Mutating a nanobody against a bacterial acyltransferase

Target, a bacterial acyltransferase or one domain of it: MKKIFFLISKVIIPLFYSQKYLTGRWFQYPNVEGYKWCWKAVFLQKILGKNRKVPWPISGQIVVGNKDNIHFDINDLNNFQHYGCYFQNYRGNITLGKGTYIAPNVGIITENHDLLNLDLHQKAQDVVIGEQCWIGMN

Starting nanobody, numbered sequentially along the chain: QVQLQESGGGLVQAGGSLRLSCKASGIIFSKYYMTWYRQAPGKERELVALIWPSGTEFTVDSVKGRFTISRDNVQNTVYLEMNNLKPEDTAVYYCNAGLSGERDTYWGQGTQVTVSS

Here is the predicted structure of the unmutated complex.
């Protein structure tokens, strides 16, 4: 049953998600967690359109500003499967160090607006997160 | 006083190679992630490659397989080996140093790379 689920998922899931994000430890049999995440996310993400443009499985309770401006190791795909995180990266890059865990409800901000000088504050500032860190609200 | 000094830029024909260097002083180099950025005329600065203190590297897709970032913690120097250069790689290349979790970073003055067709 687990092997049948894996084989069916391997054929069907690439119709919805980019193949480059369906690799690594979460998608190597006997590990089926990657495909479970895909099936959990696909209806809200691809049918109802929450995070539709994001080419990897992502929780509907997580926001990524720009899919092209976040960089992470595919083995850390777990960081997008829980809830409440806000990756504010519309113009700035967020680069996550390998092996780092981002806890639920964490915001990572690349753009700040200066309320006193809105005309002067337009540059995004890239954010680099260290490797093998635990990033949490608590 | 922190200083980042880039070198190794120049004019090269398409398909050629260059090696950029950035020597750092005034920081504990082994604790800093090092980044290469580039800015072509009339365009915004863009990320090219990054290397963590551990030596783990990241390279953007547009240059993956052609550019390699590395570091020498004894010489306090980060390198960008650029191979199979294309005219679209023409830009000023900037070295950047930062500590993870801190927003403020240090910039070098930049070195010009020009790739002729």
């Amino acid at each position: 049953m687990k092997k049948i689920f894996f084989l069916i998922s391997k054929v069907i899931i690439p119709l919805f998600y980019s193949q480059k994000y369906l690799t690594g430890r979460w998608f190597q049999y006997p590990n089926v967690e990657g495909y479970k995440w895909c099936w959990k996310a696909v209806f809200l993400q691809k049918i109802l359109g929450k995070n539709r443009k994001v080419p990897w499985p992502i929780s509907g309770q997580i926001v990524v500003g720009n899919k092209d401006n976040i960089h992470f190791d595919i083995n850390d795909l777990n960081n997008f499967q829980h809830y409440g995180c806000y990756f504010q990266n519309y113009r700035g890059n967020i680069t996550l160090g390998k092996g780092t865990y981002i806890a639920p409800n964490v915001g990572i901000i690349t753009e700040n607006h200066d309320l006193l000088n809105l005309d002067l504050h337009q540059k995004a500032q890239d954010v680099v997160i260290g490797e093998q860190c635990w990033i949490g609200m608590n | 006083q922190v200083q980042l000094q880039e070198s190794g830029g120049g004019l090269v024909q398409a398909g050629g190679s260059l090696r950029l260097s950035c020597k750092a002083s005034g920081i504990i180099f082994s604790k800093y992630y090092m980044t290469w950025y580039r800015q072509a005329p009339g365009k915004e600065r863009e990320l090219v490659a990054l290397i963590w203190p551990s030596g783990t590297e990241f390279t953007v897709d547009s240059v993956k397989g052609r550019f390699t970032i590395s570091r020498d913690n004894v010489q306090n120097t980060v390198y960008l080996e650029m191979n199979n250069l294309k005219p679209e790689d023409t830009a000023v290349y900037y070295c950047n140093a930062g500590l993870s979790g801190e927003r403020d970073t240090y910039w070098g003055q930049g070195t010009q790379v020009t790739v002729s067709s």

All structures and outcomes here are computed predictions, not experimental measurements.

Problem. With the starting nanobody as the reference, what does Phe58→Met in CDR2 do?

Solution. The mutant is predicted to bind better and becomes the reference. Both side chains rest against target His71, so the contacts alone do not explain the gain. Flexible methionine may settle there more easily than a rigid ring.

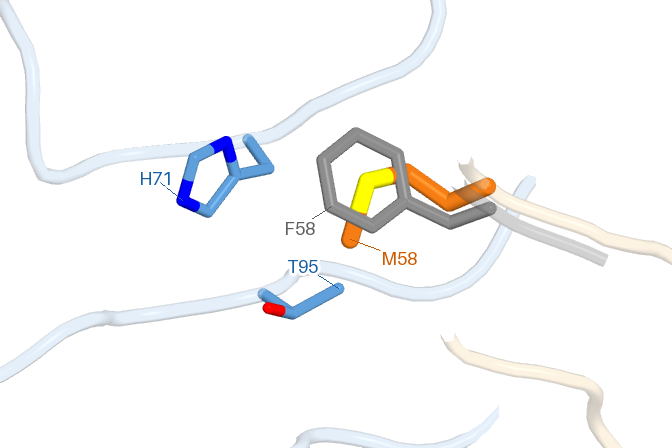
Phe58→Met near target His71 and Thr95, with the old side chain gray, the new one orange and target residues blue. Throughout, dashed lines are the polar contacts of just the one model drawn; the discussion ignores those that don't recur across predictions.

Problem. How does Ser100→Gly in CDR3 fare?

Solution. It is predicted to be very harmful. Serine grazes target Val128, Ile129 and Gly130, whereas the mutant cannot be placed reliably on the target. Glycine may leave the loop too mobile.

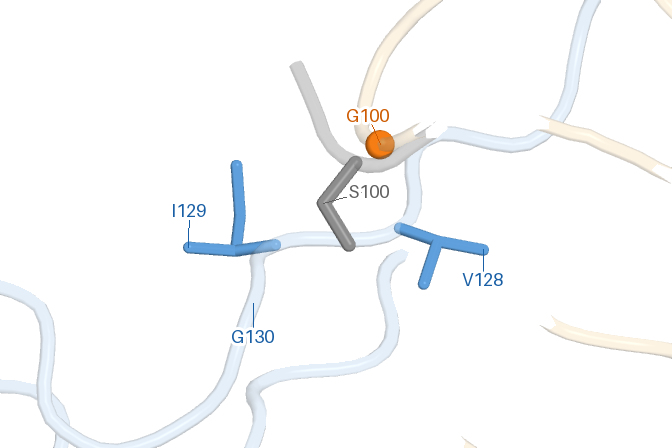
Ser100→Gly beside target Val128, Ile129 and Gly130.

Problem. What about a long, charged side chain there, Ser100→Lys?

Solution. A much weaker binder is expected. Lysine finds no lasting partner, and hydrogen bonds are lost from binder Gly101 to target Val128 and from binder Arg103 to target Ile109. Accommodating it probably displaces CDR3.

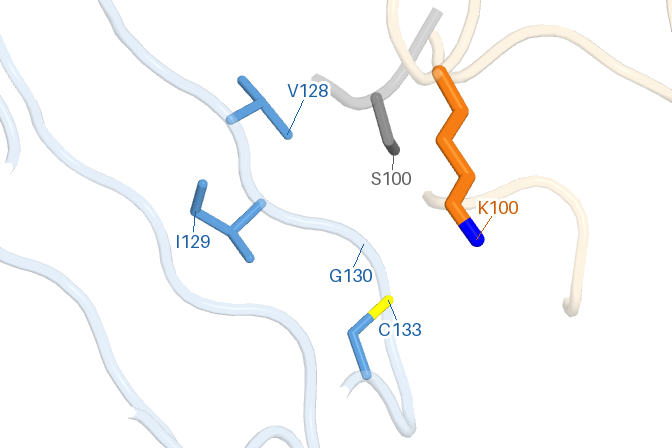
Ser100→Lys with target Val128, Ile129, Gly130 and Cys133.

Problem. What follows from Leu50→Lys in CDR2?

Solution. The mutant is predicted to bind far worse. Leucine lies against Val128 on a target strand, and with lysine no dependable pose emerges. Burying a charge against that nonpolar side chain is likely costly.

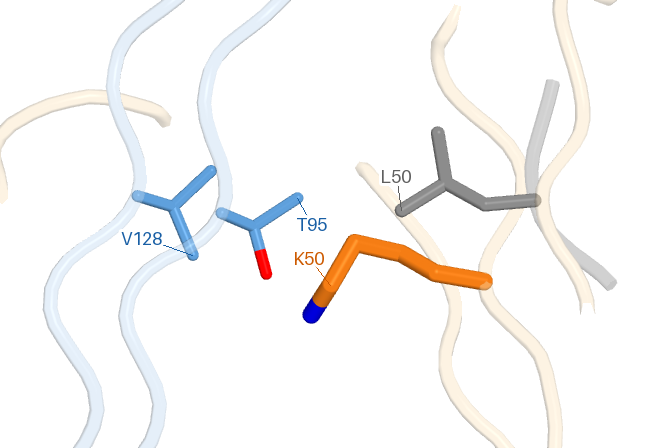
Leu50→Lys near target Thr95 and Val128.

Problem. How does Thr56→Asp in CDR2 compare with the reference?

Solution. This mutation is predicted to be very harmful. Threonine hydrogen-bonds to target Glu131, while the mutant's placement is uncertain. Aspartate normally cannot donate such a bond and probably repels the glutamate.

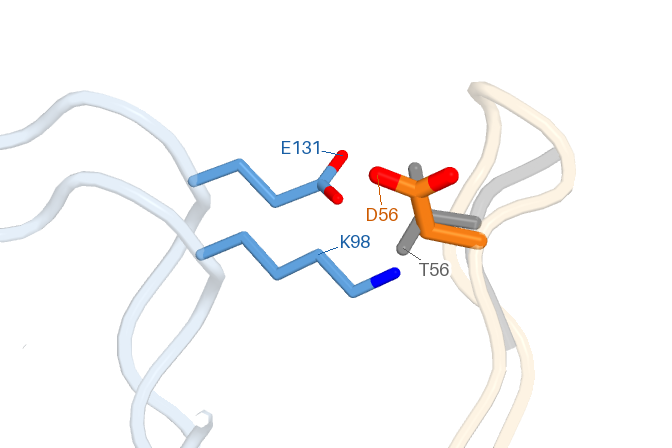
Thr56→Asp with target Lys98 and Glu131.

Problem. What is the effect of Gly101→Asn in CDR3?

Solution. It is predicted to be helpful and is carried forward. The backbone-to-backbone hydrogen bond with target Val128 remains, and asparagine adds a bond to the backbone of target Gly130. Its amide plausibly anchors CDR3 where the target strand gives way to a loop.

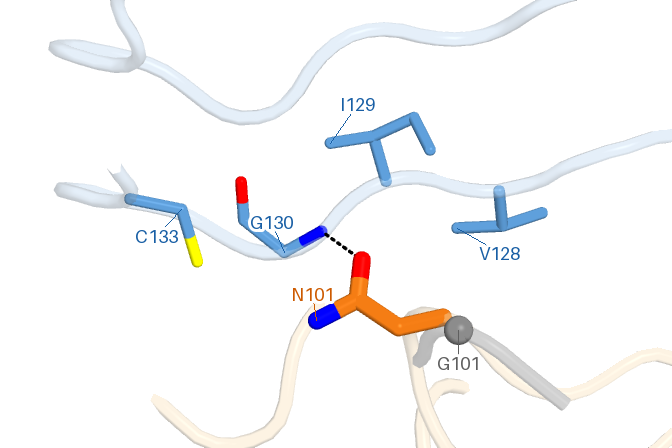
Gly101→Asn beside target Val128, Ile129, Gly130 and Cys133.

Problem. On this new reference, what does Ser100→Tyr do?

Solution. The mutant is expected to be a much weaker binder. Tyrosine presses against target Gly130, which serine only brushes, but binder Asn101 loses its bonds to target Val128 and Gly130, and binder Arg103 its bond to target Ile109. The ring seems to make its contact by pushing its neighbors out of place.

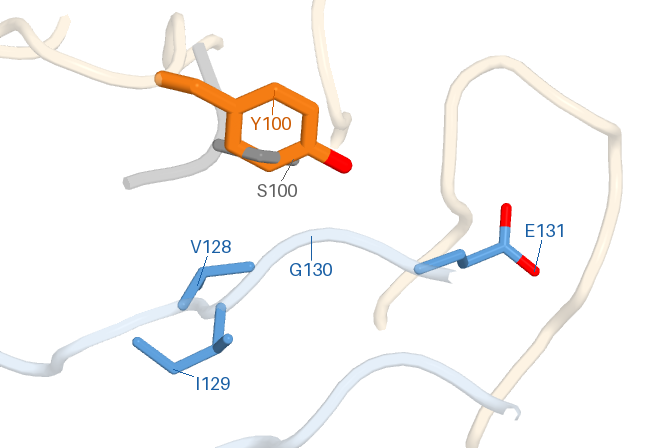
Ser100→Tyr with target Val128, Ile129, Gly130 and Glu131.

Problem. How does the design respond to Ser54→Glu in CDR2?

Solution. It is predicted to bind far worse. Serine hydrogen-bonds to target Glu131, and the mutant yields no convincing complex. Putting a carboxylate in place of the hydroxyl likely turns attraction into repulsion.

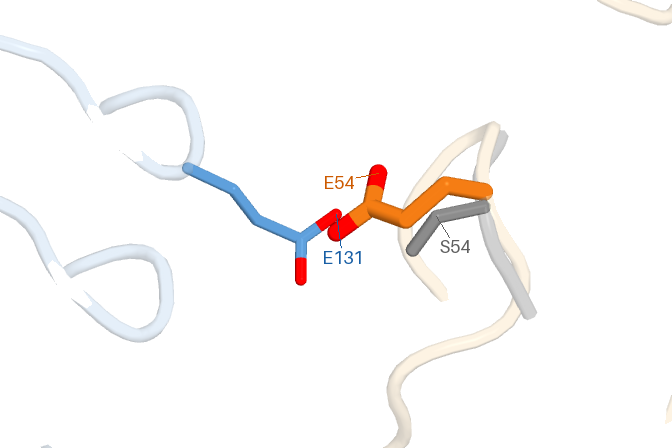
Ser54→Glu, laid onto the reference pose, near target Glu131.

Problem. Does Ile28→Thr in CDR1 change anything?

Solution. It is predicted to be harmless but brings no clear gain, so the reference stays. Neither residue holds a contact with the target. A salt bridge from binder Glu44 to target Arg91, also seen in the starting design, reappears without evident benefit.

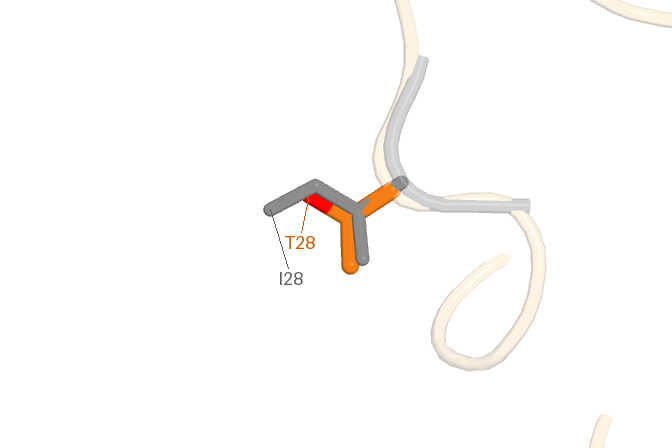
Ile28→Thr, with no target residue close enough to draw.

Problem. What comes of Trp52→Phe + Ser100→Ala + Asp104→Met, spanning CDR2 and CDR3?

Solution. This mutant is expected to be a stronger binder, and all three mutations enter the reference. Phenylalanine keeps tryptophan's contacts with target Thr95, Gly97, Val128 and Glu131, but gives up Leu96 and the hydrogen bond to the Ile129 backbone. Alanine skims the same target residues as serine, and binder position 104 has no stable partner before or after. Elsewhere, binder Leu50 reaches target Thr95 and binder Glu44 pairs with target Arg91. No single mutation can be credited.

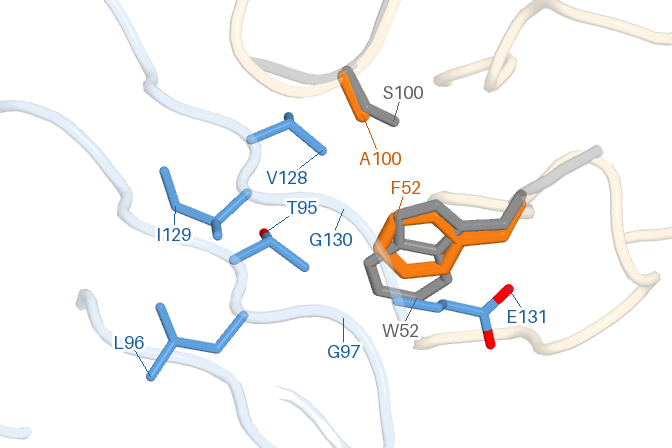
Trp52→Phe + Ser100→Ala with target Thr95 to Gly97 and Val128 to Glu131.

Problem. What happens on restoring the original residue with Asn101→Gly?

Solution. The reversal is predicted to be harmful, so asparagine stays. The backbone bond to target Val128 survives, but the bond to target Gly130 disappears, supporting the idea that it accounts for asparagine's advantage.

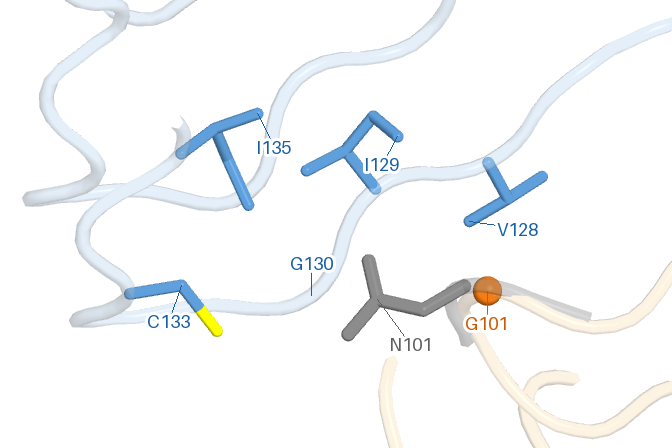
Asn101→Gly near target Val128 to Gly130, Cys133 and Ile135.

Problem. How does Ser54→Gly fare?

Solution. A far weaker binder is expected. The hydrogen bond to target Glu131 fades to a glancing contact, and binder Leu47 loses touch with target His71. No charge is introduced this time, suggesting that the hydroxyl itself matters.

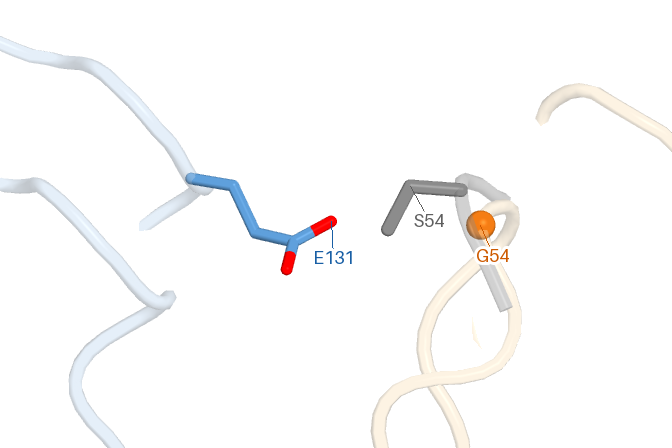
Ser54→Gly beside target Glu131.

Problem. What does Phe52→Leu do in CDR2?

Solution. It is predicted to be very harmful. Phenylalanine covers target Thr95, Gly97, Val128 and Glu131, whereas the leucine mutant has no reliable placement. Since tryptophan also fits here, the patch seems to prefer a flat aromatic face to a branched hydrocarbon.

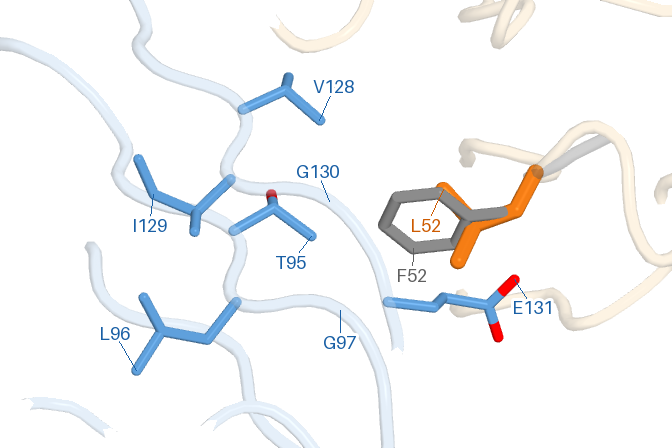
Phe52→Leu, laid onto the reference pose, with target Thr95 to Gly97 and Val128 to Glu131.

Problem. And the opposite exchange nearby, Leu50→Phe?

Solution. The mutant is predicted to bind much worse. Both residues meet target Thr95 and Val128, so the contacts leave this unexplained. Together with the lysine result, it suggests that leucine's shape matters as well as its nonpolar character.

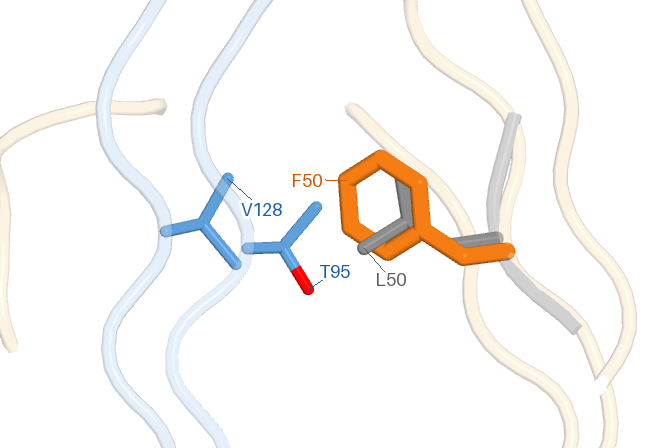
Leu50→Phe near target Thr95 and Val128.

Problem. What results from Ser54→Ala + Ala100→Thr + Arg103→Lys, across CDR2 and CDR3?

Solution. The combination is expected to give a much weaker binder. Alanine cannot keep serine's hydrogen bond to target Glu131. Threonine sits more firmly against target Ile129 and Gly130. Lysine retains arginine's backbone bond to target Gln125 but loses the bond to the target Ile109 backbone. Either lost bond, or crowding by threonine, could contribute, and their effects cannot be separated.

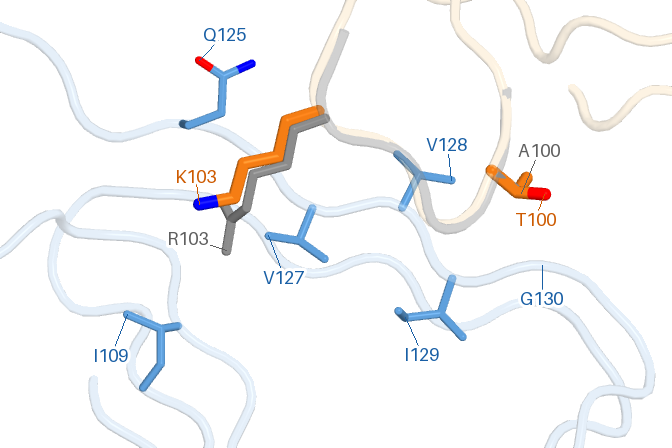
Ala100→Thr + Arg103→Lys with target Ile109, Gln125 and Val127 to Gly130.

Problem. How does Ser54→Pro compare with the reference?

Solution. It is predicted to bind far worse, and its pose is uncertain. Proline has no donor to replace serine's bond to target Glu131, and its ring may also distort CDR2.

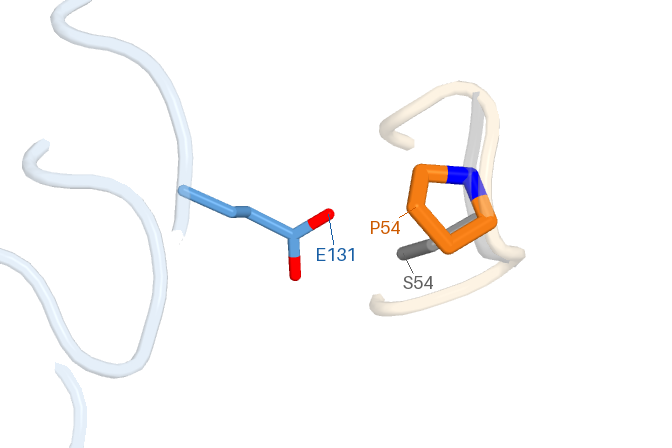
Ser54→Pro, laid onto the reference pose, beside target Glu131.

Problem. What is the effect of Thr56→Asn in CDR2?

Solution. The mutation is predicted to be very harmful. Asparagine still hydrogen-bonds to target Glu131, and binder Arg103 gains contact with target Gln125, so the contacts do not explain the drop. Because neutral asparagine and charged aspartate both fare poorly, threonine's branched shape or hydroxyl geometry may be what counts.

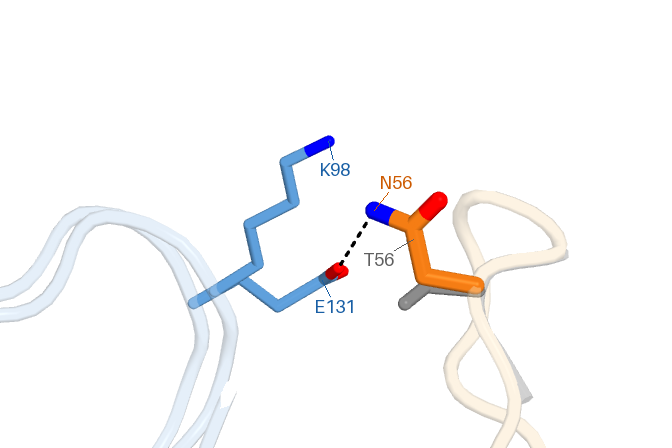
Thr56→Asn with target Lys98 and Glu131.

The best design overall carries Trp52→Phe + Phe58→Met + Ser100→Ala + Gly101→Asn + Asp104→Met. It is predicted to bind far better than the starting nanobody, with a confidently modelled interface.

Final sequence: QVQLQESGGGLVQAGGSLRLSCKASGIIFSKYYMTWYRQAPGKERELVALIFPSGTEMTVDSVKGRFTISRDNVQNTVYLEMNNLKPEDTAVYYCNAGLANERMTYWGQGTQVTVSS

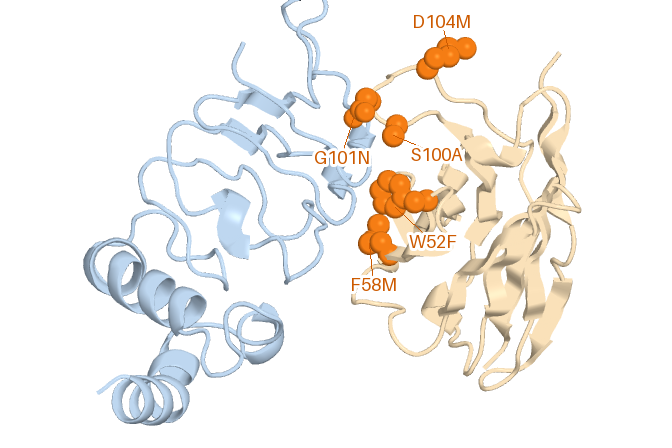
The final complex, with the target pale blue, the binder pale orange and side chains that differ from the start as orange spheres.

The predictions favor a binder built around the target stretch from Val128 to Glu131. Binder Tyr33, Leu50 and an aromatic residue at 52 cover target Val128, while the small hydroxyl side chains of binder Ser54 and Thr56 engage target Glu131. In CDR3, the favored residues are serine or alanine at 100 and asparagine at 101, the latter bonding to the target backbone, as binder Arg103 also does. Methionine is preferred to phenylalanine at 58, against target His71.

The framework contributes contacts that no mutation tests: binder Tyr37 with target Asp126, binder Leu47 with target His71 and Asn93, and salt bridges from binder Glu44 and Asp61 to target Arg91 and Lys20, respectively.

In the binder, the predictions disfavor acidic residues facing target Glu131, loss of the hydroxyl at 54 or 56, lysine or phenylalanine at 50, leucine at 52, and either glycine or a large side chain at 100.